Scientist: A tryptophan sits in a loop at the binding site of this Sec-C motif containing protein from Deinococcus, and a 94-residue minibinder is designed against it.

The target sequence: MMRARYSAFALGDEAFVRRTWHPDHCPPDLNLDDGTRYLGLKVHAAQDDEVEFTVRLRAPGQGPGSFRERSRFTRLGGAWVYVDGDLT

The starting binder: GYKILKEYKIGPLLVYLIDVKDKKLTYLIVIPEINMLLKVIIDKDGEAEIEVLPFSKNEKKSGMLIFLKAMKINGKYYDEVIELHKKLYKEVYN

Predicted complex (target, then binder):
């Protein structure tokens, strides 16, 4: 699920991102940036219902950036959905 | 823990110089309106690497959405940050 959501963000597929977000946690506005280039994803750990990963990105007109997150996923109706995470 | 060497304000951004080594300057940029921190390392040529840092351990959020929002705000003032950097680089490294 995490790799699919990464791809959806990269493609600006807001519907997929929202569809795979736990409905009680999904923000009303996603405000995806059309110009951001997605440079890579590195998974550090995946255990039970948590995944820790780093995403590398480049916003228009700025240097390359990154963030690291420990994300929670849960099963809802037999499908995995994103809940939330902690920046690490 | 960061040692603040110099501090500046650029629009809503609070810009702190926190390290001077390896022919680079390292900044901590605080974006108060979204409670986020950026660690920005900029070299002699103005090439930057940006890392979004955790501000609070108890705040759950999507790193992707926060990154995008932080970059939108930072981008409005990015040229000013780079201009400040070029002046500081000369002062520090000659």
């Amino acid at each position: 699920m995490m790799r699919a959501r990464y791809s959806a963000f990269a493609l600006g597929d807001e519907a997929f991102v929202r569809r795979t977000w736990h409905p009680d946690h999904c923000p009303p506005d996603l405000n995806l940036d059309d110009g951001t280039r997605y440079l890579g994803l590195k998974v550090h750990a995946a255990q039970d219902d948590e995944v820790e990963f780093t995403v590398r990105l480049r916003a228009p007109g700025q240097g390359p950036g990154s963030f690291r997150e420990r994300s929670r996923f849960t099963r809802l109706g037999g499908a995995w959905v994103y809940v939330d995470g902690d920046l690490t | 823990g960061y040692k603040i060497l110099k501090e500046y304000k650029i629009g809503p951004l609070l810009v702190y110089l926190i390290d001077v080594k390896d022919k680079k300057l390292t900044y901590l940029i605080v974006i108060p309106e979204i409670n986020m921190l950026l660690k920005v390392i900029i070299d002699k040529d103005g090439e930057a690497e940006i890392e979004v840092l955790p501000f609070s351990k108890n705040e759950k959020k999507s790193g992707m959405l926060i990154f995008l929002k932080a970059m939108k705000i930072n981008g409005k003032y990015y040229d000013e940050v780079i201009e400040l950097h070029k002046k500081l680089y000369k002062e520090v490294y000659n």

Colleague: Every structure and outcome here is computed, and none has been checked by experiment.

Scientist: The first trial makes E49D and E51Q in a binder strand, where the glutamates graze the target's Pro64 and Ser66. I'm tempted to drop the pair. Would I miss a better binder?

Colleague: No, predicted binding is about the same. The replacements graze the same residues, so these positions seem peripheral. The starting design remains the running best.

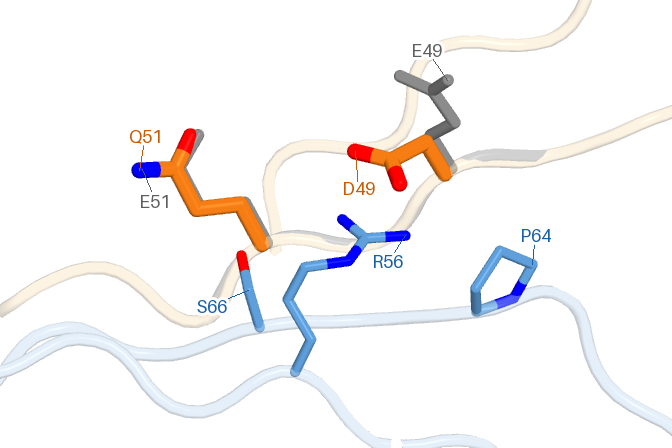
E49D and E51Q near target Arg56, Pro64 and Ser66, with old side chains gray, new ones orange and target residues blue. Here and below, any dashes link polar atoms that lie close in one sampled model; some don't hold up in repeat predictions, and the text doesn't count them.

Scientist: The binder's loop residue Pro54 rests on target Leu87. Is P54M expected to enhance or reduce affinity?

Colleague: It is expected to reduce it. Methionine hardly reaches Leu87, and binder Met36 loses that leucine too. Proline's rigid ring may hold the loop in place.

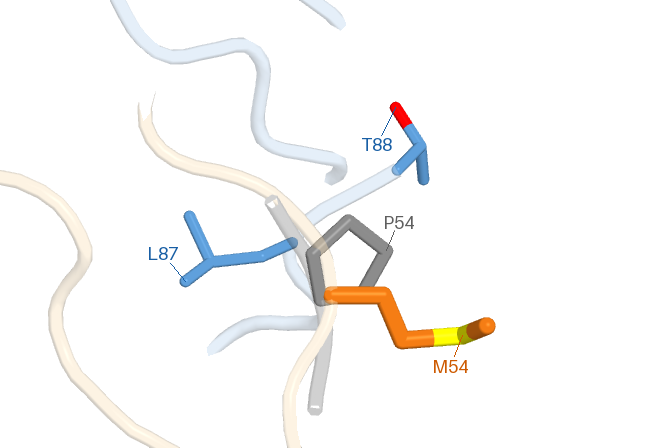
P54M beside target Leu87 and Thr88.

Scientist: Binder Lys61, in a loop, hydrogen-bonds backbone to backbone with target Gly85, and helical Asn74 hydrogen-bonds to target Gln62. Which way do K61G and N74L push binding?

Colleague: Upward, in the prediction, and both are carried forward. Gly61 keeps the Gly85 bond and adds a backbone bond to target Tyr82, while Leu74 and binder Met71 pack against Gln62. Glycine may let the loop bend more favorably, but neither mutation is tried alone.

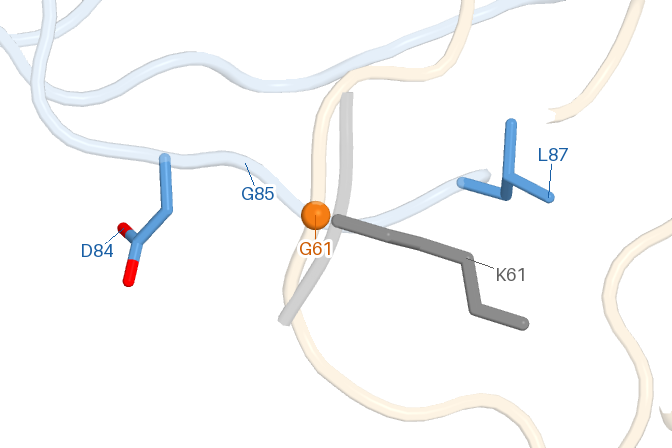
K61G beside target Asp84, Gly85 and Leu87.

Scientist: The binder's helical Met64 nestles among target Phe9, Tyr38, Val55 and Phe67. True or false: M64Y is predicted to bind less tightly than the running best.

Colleague: False; modelled binding is roughly equal. Tyrosine keeps those neighbors and also reaches target Tyr6 and Phe53. This aromatic-rich pocket apparently accepts either large side chain. Met64 stays.

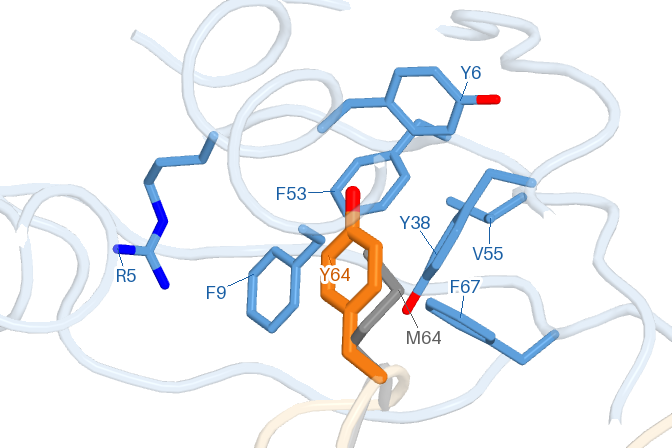
M64Y among target Tyr6, Phe9, Tyr38, Phe53, Val55 and Phe67.

Scientist: Next are A48Q and P54T. Binder Ala48, on the strand, brushes target Gly63 and Pro64, and Pro54 now rests on target Thr88. Would skipping this pair cost me a better binder?

Colleague: No, skip it; predicted binding falls sharply. Gln48 hydrogen-bonds to target Gln62 and packs on Gly63, while Thr54 meets Leu87. However, binder Met71 loses its bond to Gln62, and binder Tyr78 its packing there. Glutamine may intrude on the helix's contacts, though losing the proline could also matter.

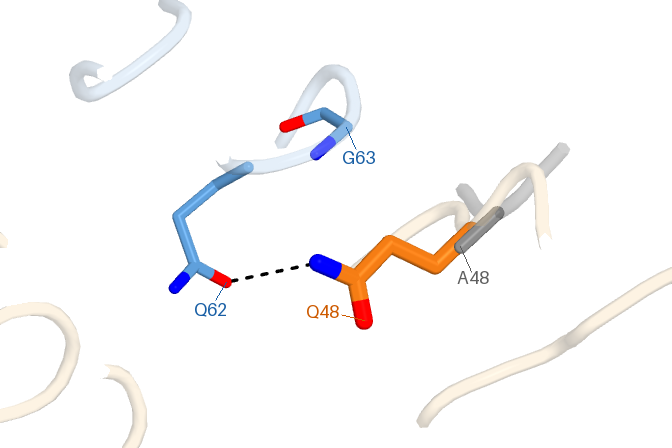
A48Q beside target Gln62 and Gly63.

Scientist: Binder Ile50 pairs its strand backbone with target Pro64 and Ser66. Should I expect I50V to raise or lower affinity?

Colleague: Expect it to be lower. The backbone bonds persist, but binder Met71 and Leu74 stop packing on target Gln62. The side chain may act indirectly, by influencing how the helix sits.

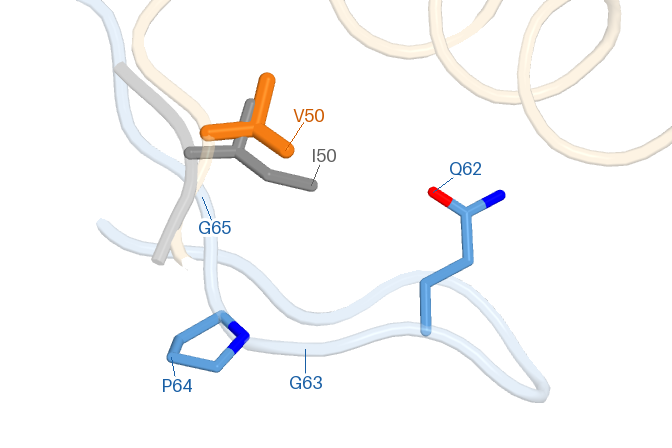
I50V near target Gln62, Gly63, Pro64 and Gly65.

Scientist: Another trial combines I50T, at that same paired position, with E49W, where the binder's glutamate skims target Pro64. In which direction does binding move?

Colleague: Nowhere, as modelled, so neither is kept. Thr50 retains the backbone bonds, and the packing of Met71 and Leu74 on target Gln62 disappears again. Trp49 lies against Pro64, as aromatic rings often do with proline. That might offset a loss, but the effects can't be separated.

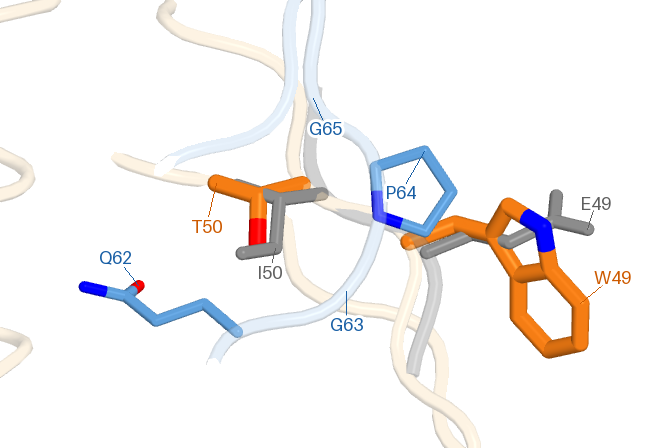
I50T and E49W near target Gln62, Gly63, Pro64 and Gly65.

Scientist: The binder's strand residue Glu47 just reaches target Arg58. True or false: E47A weakens predicted binding.

Colleague: False; it comes out about level. Alanine makes no lasting target contact, which suggests that the opposite charges contribute little here. Glu47 stays.

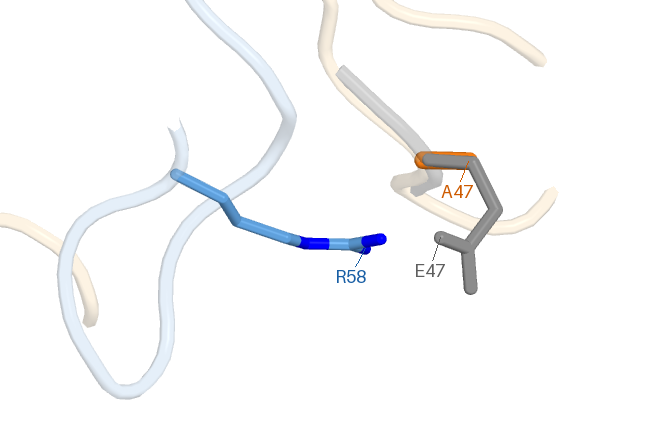
E47A near target Arg58.

Scientist: Leu68, on the binder's helix, packs against target Thr36. I'm tempted to drop L68K. Would I miss a better binder?

Colleague: Yes, keep it; it is predicted to bind better and joins the running best. Lysine forms a salt bridge with target Asp34 and hydrogen-bonds to Thr36, Tyr38 and the backbone of Asn31, while packing along Asn31 and Asp34. This oxygen-rich patch probably suits a long, positively charged donor better than leucine, which can form no such bonds.

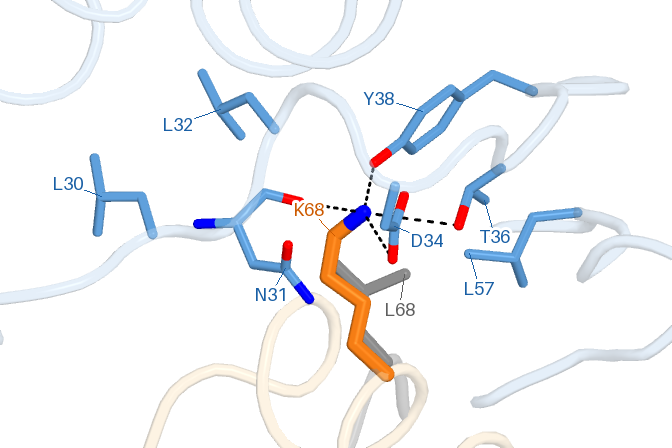
L68K among target Asn31, Asp34, Thr36 and Tyr38.

Scientist: In the binder's loop, Lys60 packs on target Asp84 and forms a salt bridge with Asp86. Its helical Tyr78 packs on target Gln62 and bonds to the Gly63 backbone. Are K60L and Y78M together expected to enhance or reduce affinity?

Colleague: The expectation is a reduction. Leu60 still meets Asp84 but cannot pair charges, and Met78 lacks the hydroxyl and scarcely touches Gln62. Binder Met71 lets go of Gln62 as well. Either mutation could be responsible.

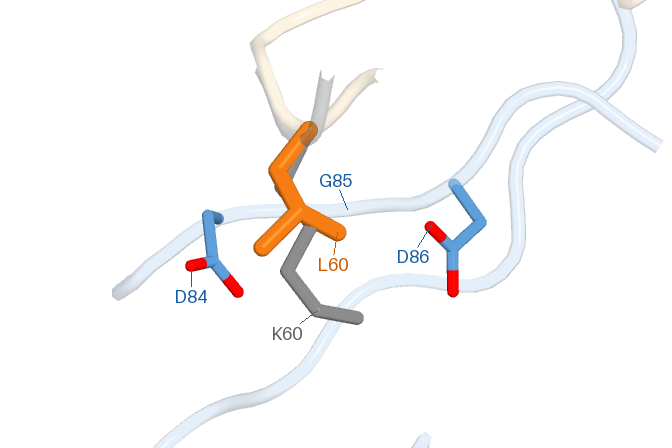
K60L beside target Asp84, Gly85 and Asp86.

Scientist: Binder Gly63, early in the helix, hydrogen-bonds through its backbone to target Glu69. Where does G63I push binding?

Colleague: Downward, by the prediction. Isoleucine touches target Phe67, Glu69, Gly85, Asp86 and Leu87, but the hydrogen bond goes, and so does binder Lys68's bond to target Asn31. The added bulk probably wedges the helix out of position, so more contact needn't mean a better fit.

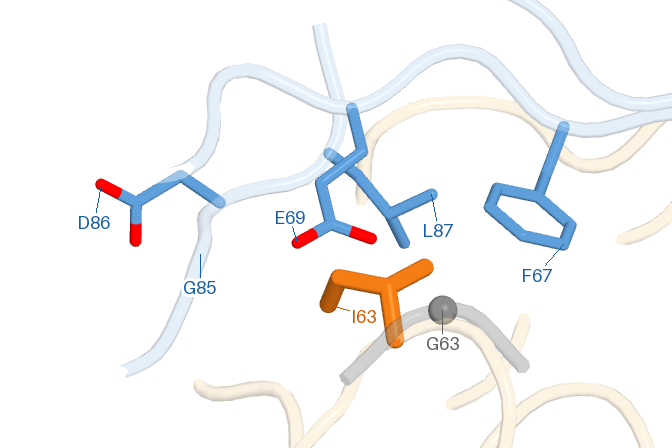
G63I among target Phe67, Glu69, Gly85, Asp86 and Leu87.

Scientist: The binder's helical Leu65 sits against target Trp21, Pro27 and Leu30. True or false: L65N is modelled to bind less tightly than the running best.

Colleague: True, its predicted binding is weaker. Asparagine only brushes Trp21 and Pro27, and neighboring binder Met64 loses target Tyr6 and Val55. A short polar group seems poorly matched to this nonpolar patch.

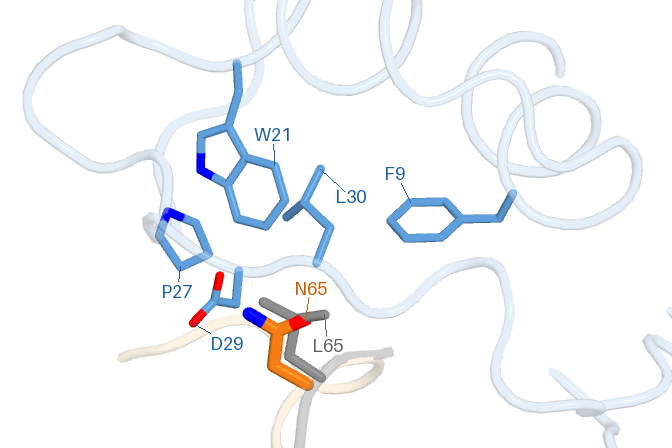
L65N near target Trp21, Pro27 and Leu30.

Scientist: L65Y puts a ring where that leucine meets the same target residues. Would leaving it out mean missing a better binder?

Colleague: No, leave it out; computed binding declines. Tyrosine packs only on Pro27, giving up Trp21 and Leu30. Taken with asparagine, this suggests the patch needs leucine's shape as well as its nonpolar character.

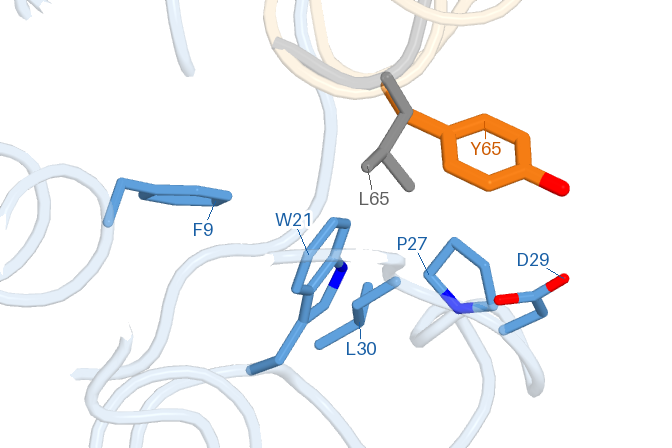
L65Y near target Trp21, Pro27 and Leu30.

Scientist: Binder Leu53, in a loop, lightly touches target Leu87. Is L53Y expected to help or hurt affinity?

Colleague: It is expected to hurt. Tyrosine merely grazes target Thr88. Binder Glu59 gains a backbone bond to Leu87, but binder Val52, Pro54 and Lys60 lose packing on target Phe67, Thr88 and Asp84, respectively. The ring may rearrange the loop.

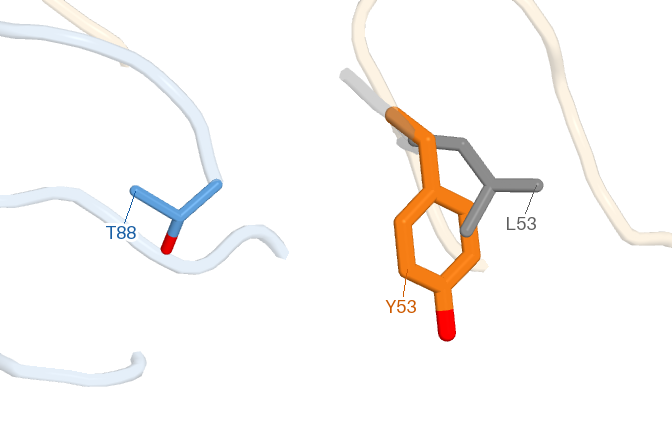
L53Y near target Thr88.

Scientist: Now take A48L with K68I. Binder Ala48 skims target Gly63 and Pro64, and Lys68 bonds to target Asn31, Asp34, Thr36 and Tyr38. Which way does binding go?

Colleague: Steeply downward, in the model. Leu48 adds no real contact, and Ile68 only packs on Asp34, with the polar network gone. That fits the earlier preference for lysine over leucine. Still, both pairs that enlarge Ala48 fare very badly, so it may share the blame.

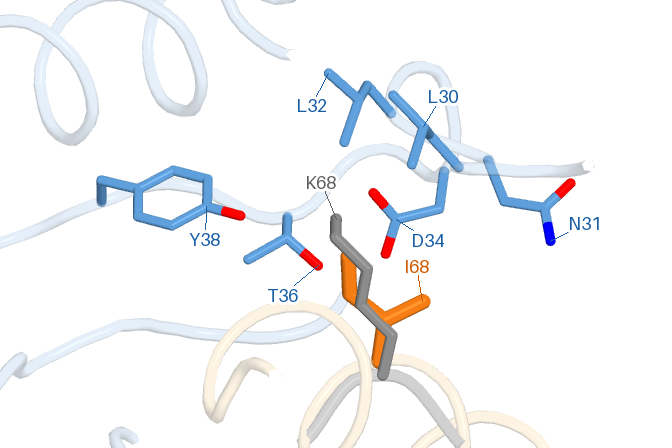
K68I among target Asn31, Asp34, Thr36 and Tyr38.

Scientist: I50A trims the binder residue whose backbone pairs with target Pro64 and Ser66. True or false: predicted binding falls below the running best.

Colleague: True, it is predicted to be weaker. The backbone bonds survive, and binder Glu49 even packs on Pro64, so the contacts don't explain the decline. Isoleucine may support the binder's own fold.

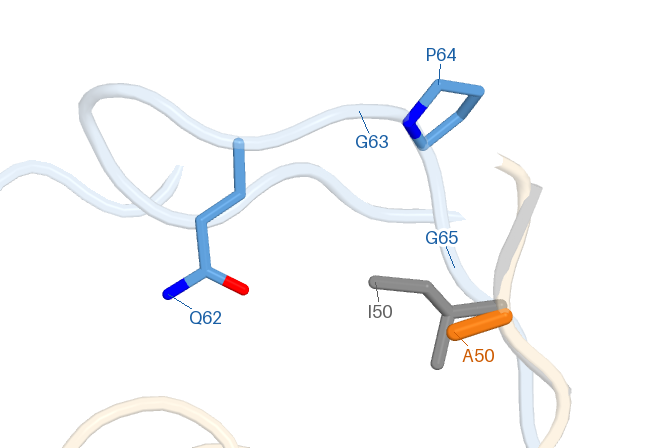
I50A near target Gln62, Gly63, Pro64 and Gly65.

Scientist: Binder Val20 and Met36 lie in strands, and neither has a steady target contact in the running best. If I drop V20A with M36R, do I miss an improvement?

Colleague: No, modelled binding is about unchanged. Neither replacement engages the target, which probably explains the tolerance. They aren't carried forward.

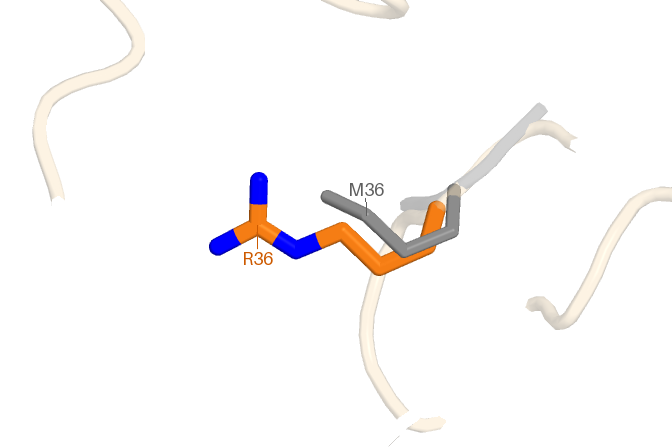
M36R, with no target residue close enough to be drawn.

Scientist: The binder's helical Met71 packs on target Ala59 and Gln62, with a backbone hydrogen bond involving Gln62. Is M71Q expected to enhance or reduce affinity?

Colleague: It is expected to reduce it. Glutamine keeps Ala59 but loses Gln62, although binder Leu74 regains contact there. Methionine's flexible, nonpolar chain probably fits this loop better than an amide does.

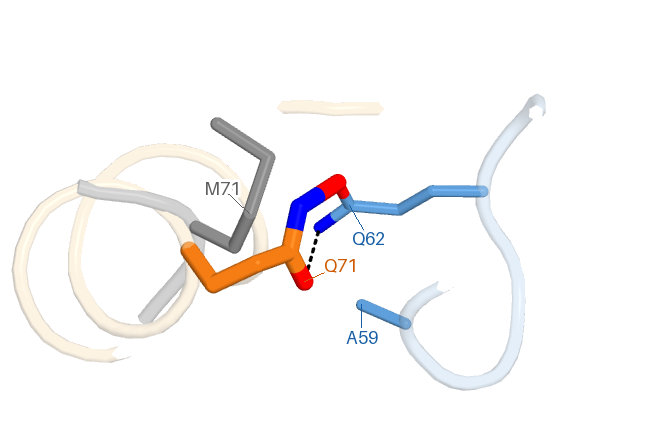
M71Q beside target Ala59 and Gln62.

Scientist: Consider I50R with G75A. Binder Ile50 has its backbone bonds to target Pro64 and Ser66, and helical Gly75 barely meets target Gln62. Where do they push binding?

Colleague: Downward, as computed. Arg50 keeps the bonds and packs on target Gly63, while Ala75 still only grazes Gln62. Binder Tyr78 loses its hold on both Gln62 and Gly63. Crowding is plausible, but could come from either mutation.

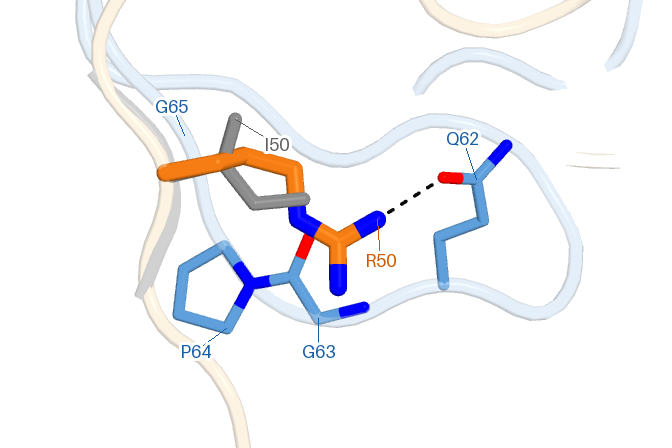
I50R near target Gln62, Gly63, Pro64 and Gly65.

Scientist: Which design is best overall?

Colleague: The one carrying K61G, N74L and L68K. It is predicted to bind far better than the start, with a confidently modelled interface.

Its sequence: GYKILKEYKIGPLLVYLIDVKDKKLTYLIVIPEINMLLKVIIDKDGEAEIEVLPFSKNEKGSGMLIFKKAMKILGKYYDEVIELHKKLYKEVYN

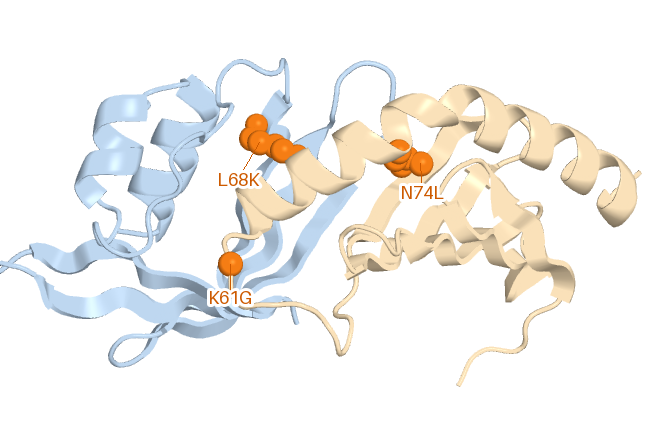
The final complex, with the target pale blue, the binder pale orange and side chains that differ from the start as orange spheres.

Scientist: So what does this target want from a binder?

Colleague: The predictions favor a strand that pairs with target Pro64 and Ser66 through binder positions 50 and 52, preferably with isoleucine at 50. Beside it, they favor a helix with methionine or tyrosine at 64 in the aromatic pocket, leucine at 65 against target Trp21, and phenylalanine retained at 67 against target Leu57 and Phe67. Lysine at 68 supplies the charge and hydrogen bonds for the patch around target Asp34.

Binder Met71 and Tyr78 hold the target's Gln62 loop. Binder Pro54, Lys60 and Gly61 engage the target's tail, where lysine complements Asp86, though Gly61's benefit is seen only together with Leu74.

The predictions argue against bulk at binder position 63, tyrosine at 53 or 65, polar swaps at 65 or 71, and replacing Pro54. With less certainty, they also discourage enlarging Ala48 or removing the polar groups of Lys60 and Tyr78.